User: The target is a DUF2383 domain-containing protein.

Target sequence: MAKQTTKTTLADELLALAQRHERRYTKAKADLLEAVQTNPAEAIAWHGEEMAKVQEPHERTMHTAAILKEHAPHEVLADVRQEVERGIERFFGGSSTSQFQNAVARARTEGLVALKRDLDSLARQYKA

Starting minibinder: MEEKLREMAELMEKDEDYQRIQDLFDELFEEAKKNPEIKERLREIVKKNSKKEGFEIFLSTFERFFG

Here is the predicted structure of the unmutated complex.
Amino acid sequence: MAKQTTKTTLADELLALAQRHERRYTKAKADLLEAVQTNPAEAIAWHGEEMAKVQEPHERTMHTAAILKEHAPHEVLADVRQEVERGIERFFGGSSTSQFQNAVARARTEGLVALKRDLDSLARQYKA
Amino acid sequence: MEEKLREMAELMEKDEDYQRIQDLFDELFEEAKKNPEIKERLREIVKKNSKKEGFEIFLSTFERFFG
Repeated sequence: MAKQTTKTTLADELLALAQRHERRYTKAKADLLEAVQTNPAEAIAWHGEEMAKVQEPHERTMHTAAILKEHAPHEVLADVRQEVERGIERFFGGSSTSQFQNAVARARTEGLVALKRDLDSLARQYKA
Repeated sequence: MEEKLREMAELMEKDEDYQRIQDLFDELFEEAKKNPEIKERLREIVKKNSKKEGFEIFLSTFERFFG
């Protein structure tokens, strides 16, 4: 008997998306913690940007299960998409004399653009 | 692995199924750590499509790890 893990409802796909970003965040955090044990200075330099890339998508999806208990899935999708677009605008064009702050802002933007692509795909897939 | 590299390249060129592209990248990236031929093939794929919206992250992640 063939069993597919196909997600057929928007609510299911939003939960799956949140879980995917949680896994990426968890892996990046584990990699950072492991690296700190061998070379702390190098760990900060390498993993700071990687954490910035994964943290924003995770933070914006981590409460999805709780929110879905009280809100319609299309409402949740629309709200997160709007927040992601505002976040991209906030970090894009922001410039600082700090090279580190600019690299972090770029990494955050890359992470949010990836999440935007995920959400846009769901919006197209679940649009009448 | 050859089938997955081909699939990722096709999906990225068509800009279709971004979630599948991410899944393929995650798997191929881990394999690239232990297989130089996959590493070089993945490099070509992510560089070719790096300027499309949402694809820059694959090149950025690749280059920060592998150089």

Model: Every structure and binding outcome here comes from prediction, not measurement.

User: What does Gln22Leu/Asp23Leu do to the binder?

Model: In binder helix 2, Gln22 hydrogen-bonds to target Arg24 and Asp118, while Asp23 grazes target Arg20 and Arg24. Predicted affinity decreases sharply, so the starting design remains the parent. No reliable bound arrangement emerges. Leucines probably suit this charged patch poorly, though the two effects cannot be separated.

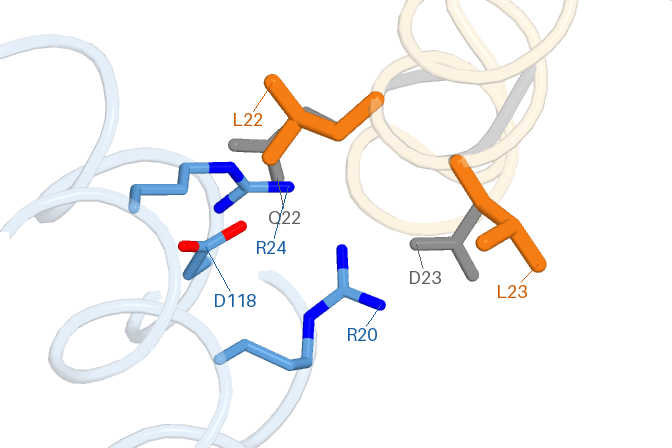
Gln22Leu/Asp23Leu is overlaid on the parent's pose, with old side chains gray, new ones orange, and target Arg20, Arg24 and Asp118 blue. In every panel, a dashed line is a polar contact in that particular model; the discussion ignores those that don't recur across predictions.

User: What about Asp23Glu?

Model: Asp23 only brushes target Arg20 and Arg24. The substitution is predicted to be very damaging, leaving the binder's placement uncertain. Glutamate keeps the charge and adds one methylene, and such light contacts do not explain so large a loss.

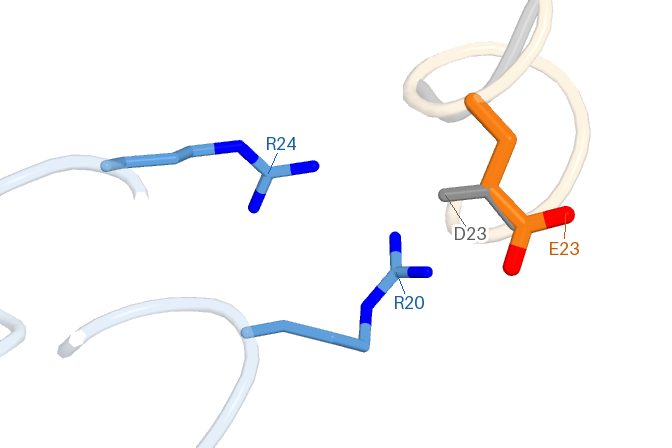
Asp23Glu is overlaid on the parent's pose beside target Arg20 and Arg24.

User: And Glu53Lys?

Model: Glu53, in a binder loop, forms a salt bridge with target Lys116 and lies against target Arg117, with a backbone hydrogen bond to it. Lysine is expected to reduce affinity greatly. The complex cannot be modelled confidently, plausibly because a positive charge now faces two others.

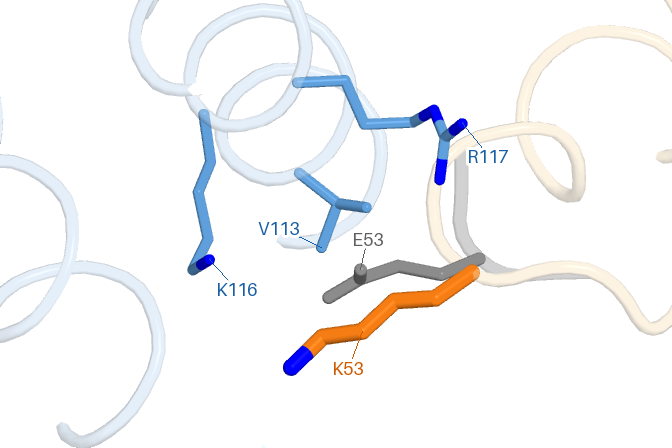
Glu53Lys is shown with target Val113, Lys116 and Arg117.

User: How does Glu10Arg/Glu53Tyr fare?

Model: Glu10, in binder helix 1, has no lasting target contact, while Glu53 engages target Lys116 and Arg117. Predicted affinity decreases, and no dependable pose results. The variant removes two negative charges and adds a positive one, which may be unfavorable near an arginine-rich site, but neither substitution can be blamed individually.

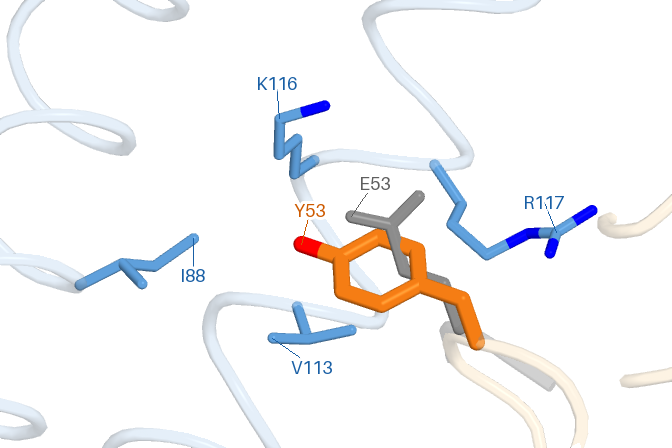
Glu53Tyr is shown with target Ile88, Val113, Lys116 and Arg117.

User: What happens with Gln19Met/Lys39Arg?

Model: Binder Gln19, in helix 2, rests against target Arg20, and Lys39, in helix 3, makes no persistent contact. The pair is expected to enhance affinity and becomes the parent. Met19 keeps the Arg20 contact, adds a backbone hydrogen bond to it, and reaches target Asp118 and Leu122. Arg39 stays uninvolved, so broader packing by the flexible, nonpolar methionine is the likelier cause, though it is not tested alone.

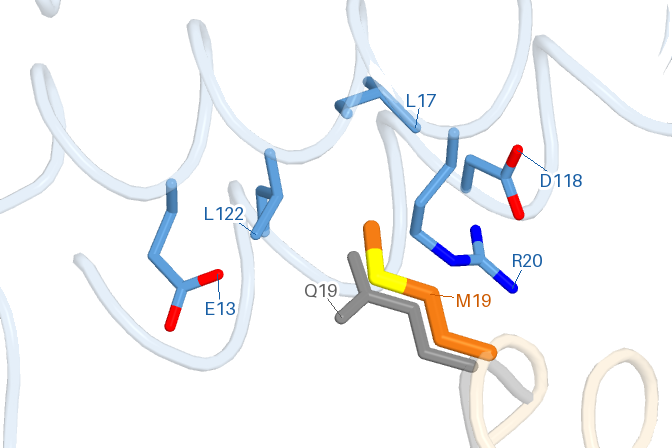
Gln19Met is shown with target Leu17, Arg20, Asp118 and Leu122.

User: What does Asp26Ser/Lys33Pro do to this parent?

Model: Both sit in binder helix 2, where Asp26 forms a salt bridge with target Arg24 and Lys33 lies near the similarly charged target Lys27. Predicted affinity falls steeply, with no convincing docked structure. Serine cannot supply the ion pair and proline may distort the helix, so either could be responsible.

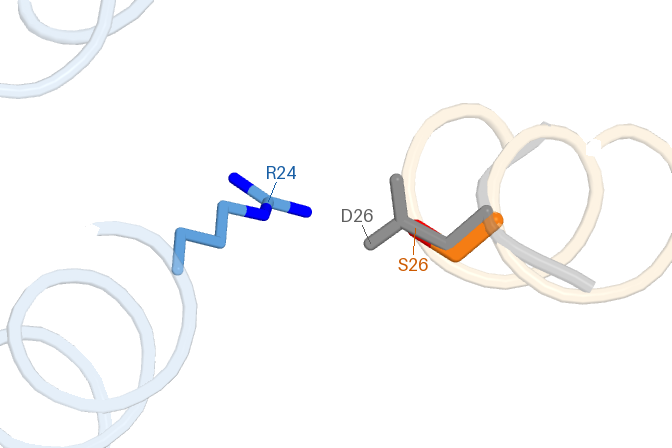
Asp26Ser is overlaid on the parent's pose beside target Arg24.

User: And Tyr18Gln?

Model: Tyr18, in binder helix 2, lies against target Ala114 and Arg117. Replacing it is predicted to be highly damaging. The binder has no well-defined placement, suggesting that glutamine cannot replace the broad surface of the aromatic ring.

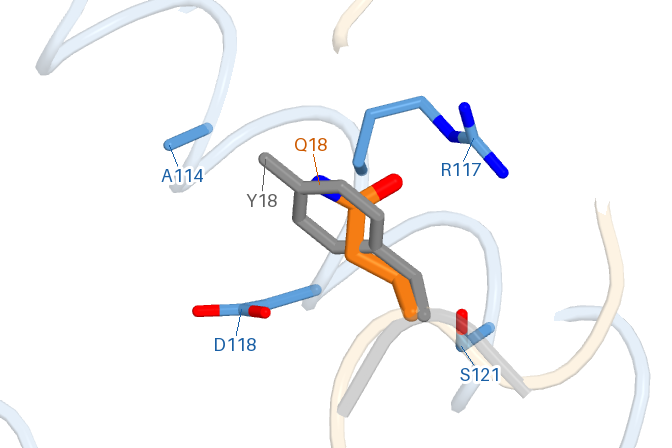
Tyr18Gln is overlaid on the parent's pose near target Ala114, Arg117 and Asp118.

User: What about Thr61Met?

Model: In binder helix 4, Thr61 hydrogen-bonds to the target's Glu50 and Lys53. Methionine is expected to reduce affinity substantially, and the pose becomes uncertain. It lacks the hydroxyl for those bonds and may be too long for the space.

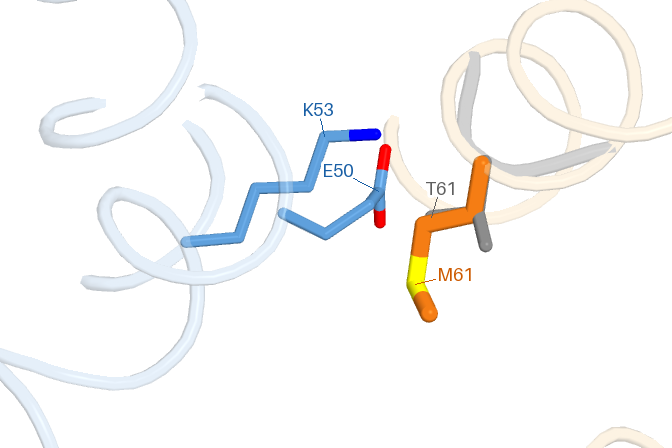
Thr61Met is overlaid on the parent's pose beside target Glu50 and Lys53.

User: How does Gln22Met compare with the parent?

Model: Binder Gln22 leans on target Arg24 and hydrogen-bonds to both it and target Asp118. Predicted affinity drops markedly, without a reliable complex. An amide can both donate and accept hydrogen bonds, so losing that ability probably matters here, and perhaps in the earlier leucine variant too.

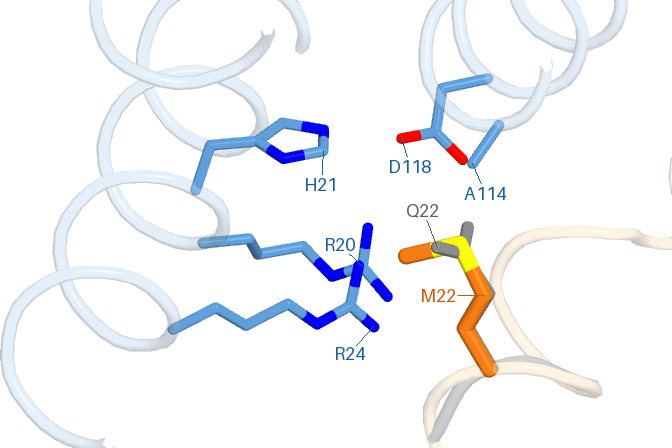
Gln22Met is overlaid on the parent's pose near target Arg20, Arg24 and Asp118.

User: What comes of Lys33Glu/Arg64Met?

Model: Binder Lys33 is near target Lys27. Arg64, in helix 4, touches target Trp46, hydrogen-bonds to the backbone of target Ala45 and pairs with target Glu49. The variant is predicted to be severely damaging and has no trustworthy pose. Glu33 should relieve a repulsion, making the loss of arginine's polar contacts the likelier, though unproven, cause.

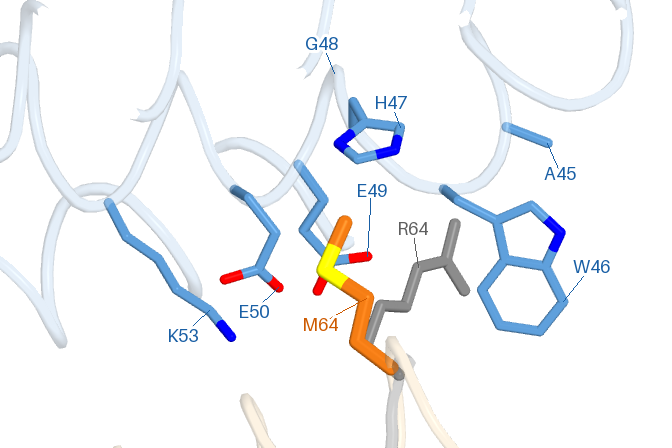
Arg64Met is overlaid on the parent's pose near target Ala45, Trp46, Glu49 and Glu50.

User: And Asp26Arg?

Model: Binder Asp26 forms an ion pair with target Arg24. A large decrease in affinity is predicted, and the binding geometry is unresolved. Attraction presumably becomes repulsion. Together with the serine variant, this suggests that the position needs a negative charge.

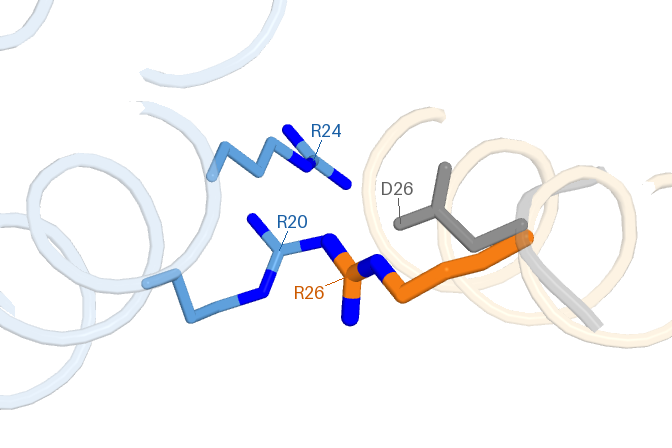
Asp26Arg is overlaid on the parent's pose beside target Arg20 and Arg24.

User: What does Glu53Tyr do alone?

Model: In this parent, binder Glu53 touches target Val113, pairs with target Lys116 and has a backbone hydrogen bond with target Arg117. Predicted affinity increases, and the variant becomes the parent. Tyr53 lies against all three residues and keeps the backbone bond, so ring packing apparently outweighs the lost salt bridge. Elsewhere, binder Arg64 gains a salt bridge with target Glu50, while binder Ser60, Thr61 and Arg64 each lose a hydrogen bond. The earlier loss with Glu10Arg/Glu53Tyr may therefore reflect Arg10, although that parent also differs.

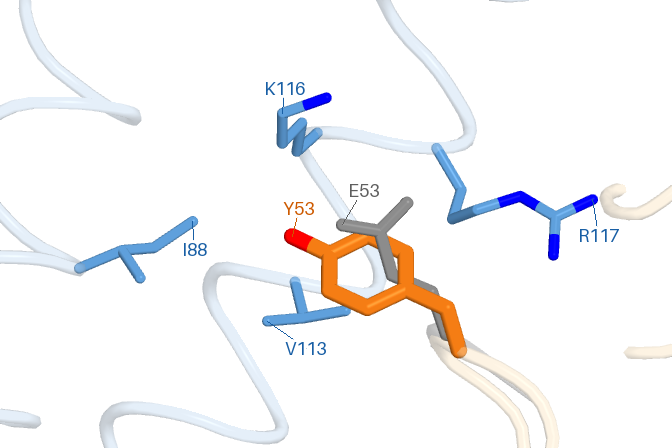
Glu53Tyr is shown among target Ile88, Val113, Lys116 and Arg117.

User: What about Arg64Lys/Phe65Val?

Model: Both binder helix 4 residues touch target Trp46, and Arg64 forms salt bridges with target Glu49 and Glu50. The variant is expected to reduce affinity strongly. Lys64 keeps Trp46 and Glu49 and bonds to the target's Ala45 backbone, but loses Glu50, while Val65 has no stable contact. Shorter reach at either position could explain the decline.

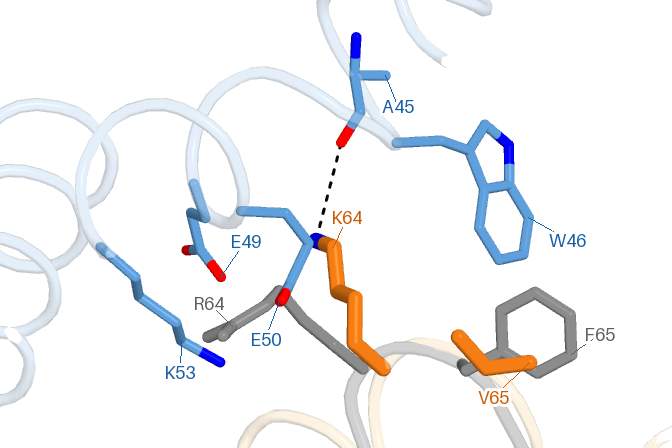
Arg64Lys/Phe65Val is shown with target Ala45, Trp46, Glu49 and Glu50.

User: And Tyr53Asp?

Model: Binder Tyr53 covers target Val113, Lys116 and Arg117. Aspartate is predicted to be very damaging. Only the backbone hydrogen bond with Arg117 survives. Negative charge alone seems insufficient, as aspartate is probably too short to make the contacts of glutamate or tyrosine.

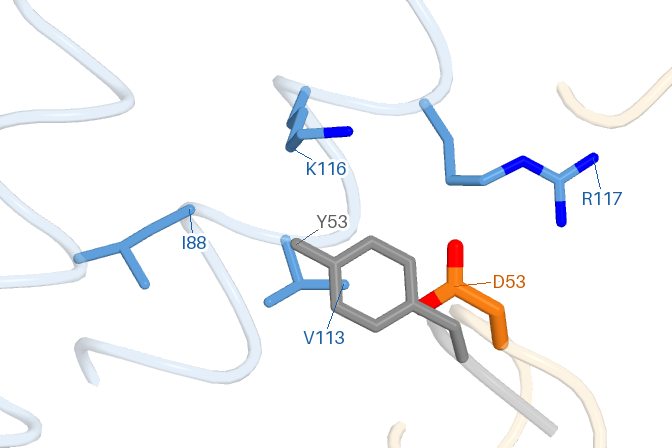
Tyr53Asp is shown with target Val113, Lys116 and Arg117.

User: How does Phe55Tyr/Phe65Lys fare?

Model: In binder helix 4, Phe55 grazes target Arg117 and Phe65 rests on target Trp46. The pair is predicted to be advantageous and is carried forward as the parent. Tyr55 and Lys65 make much the same contacts, so these do not explain the gain. Lysine can lay its methylenes against tryptophan and might complement nearby target glutamates, but either substitution could be responsible.

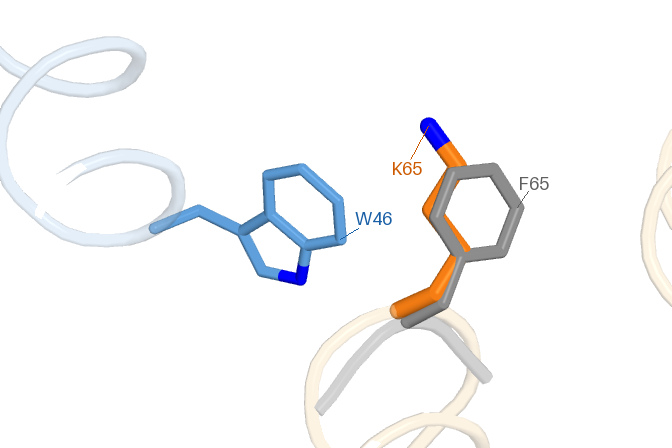
Phe65Lys is shown beside target Trp46.

User: What does Tyr55Leu do?

Model: Binder Tyr55 makes only glancing contact with target Arg117. Predicted affinity decreases greatly. Leu55 touches Arg117 just as lightly, leaving the cause unclear. An aromatic ring here may support the binder's own fold.

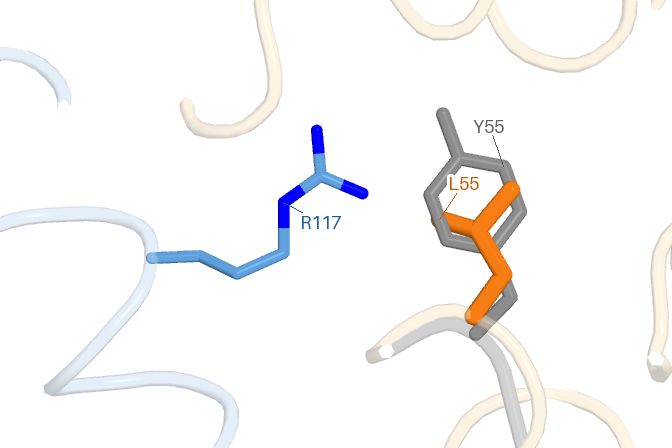
Tyr55Leu is shown beside target Arg117.

User: And Asp15Asn/Lys65Trp?

Model: Asp15, in a binder loop, forms a salt bridge with target Arg117, and Lys65 lies against target Trp46. The variant is expected to reduce affinity sharply, so the parent stays. Asn15 makes only a hydrogen bond to Arg117, Trp65 shifts to target His47, and binder Arg64 loses its salt bridge with target Glu50. Both the lost charge at 15 and the added bulk at 65 may contribute.

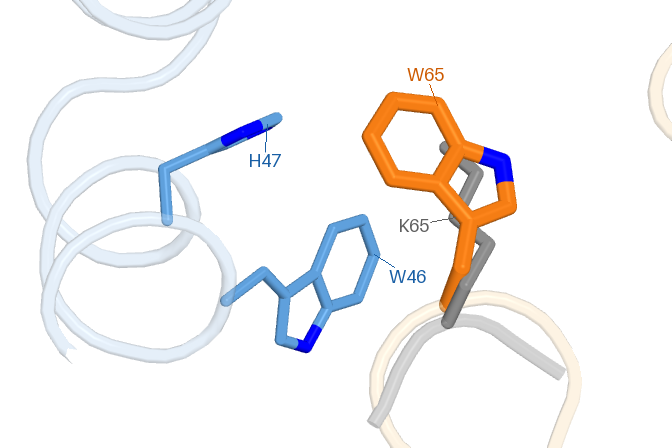
Lys65Trp is shown with target Trp46 and His47.

User: Which design is best overall?

Model: The one carrying Gln19Met/Lys39Arg/Glu53Tyr/Phe55Tyr/Phe65Lys. Its interface is confidently modelled, and its predicted affinity is far above that of the starting design.

Final sequence: MEEKLREMAELMEKDEDYMRIQDLFDELFEEAKKNPEIRERLREIVKKNSKKYGYEIFLSTFERKFG

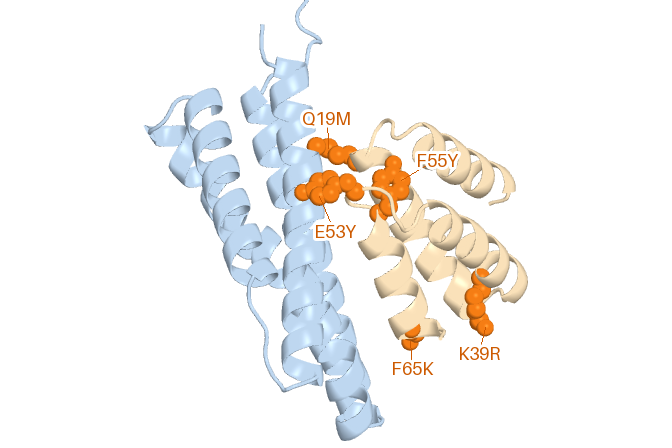
The whole final complex shows the target in pale blue and the binder in pale orange, with side chains that differ from the start as orange spheres.

User: What does this target want from a binder?

Model: The predictions favor acidic and polar groups facing the target's arginines. Binder Asp15 pairs with target Arg117, Asp23 with target Arg20 and Arg24, and Asp26 with target Arg24, while the Gln22 amide links target Arg24 and Asp118.

Around these, they favor broad packing: binder Tyr18 on target Ala114 and Arg117, Tyr53 across target Val113, Lys116 and Arg117, and probably Met19 reaching target Leu122. In binder helix 4, they prefer an aromatic ring at 55 and a small hydroxyl-bearing side chain at 61. Binder Arg64 and Lys65 appear to suit the patch around target Trp46, Glu49 and Glu50, though that evidence comes from paired substitutions.

They disfavor positive charge at binder positions 26 and 53, methionine in place of the hydrogen-bonding groups at 22 and 61, and removal of the rings at 18, 53 and 55. Length matters as well as charge: both glutamate at 23 and aspartate at 53 are expected to reduce affinity greatly.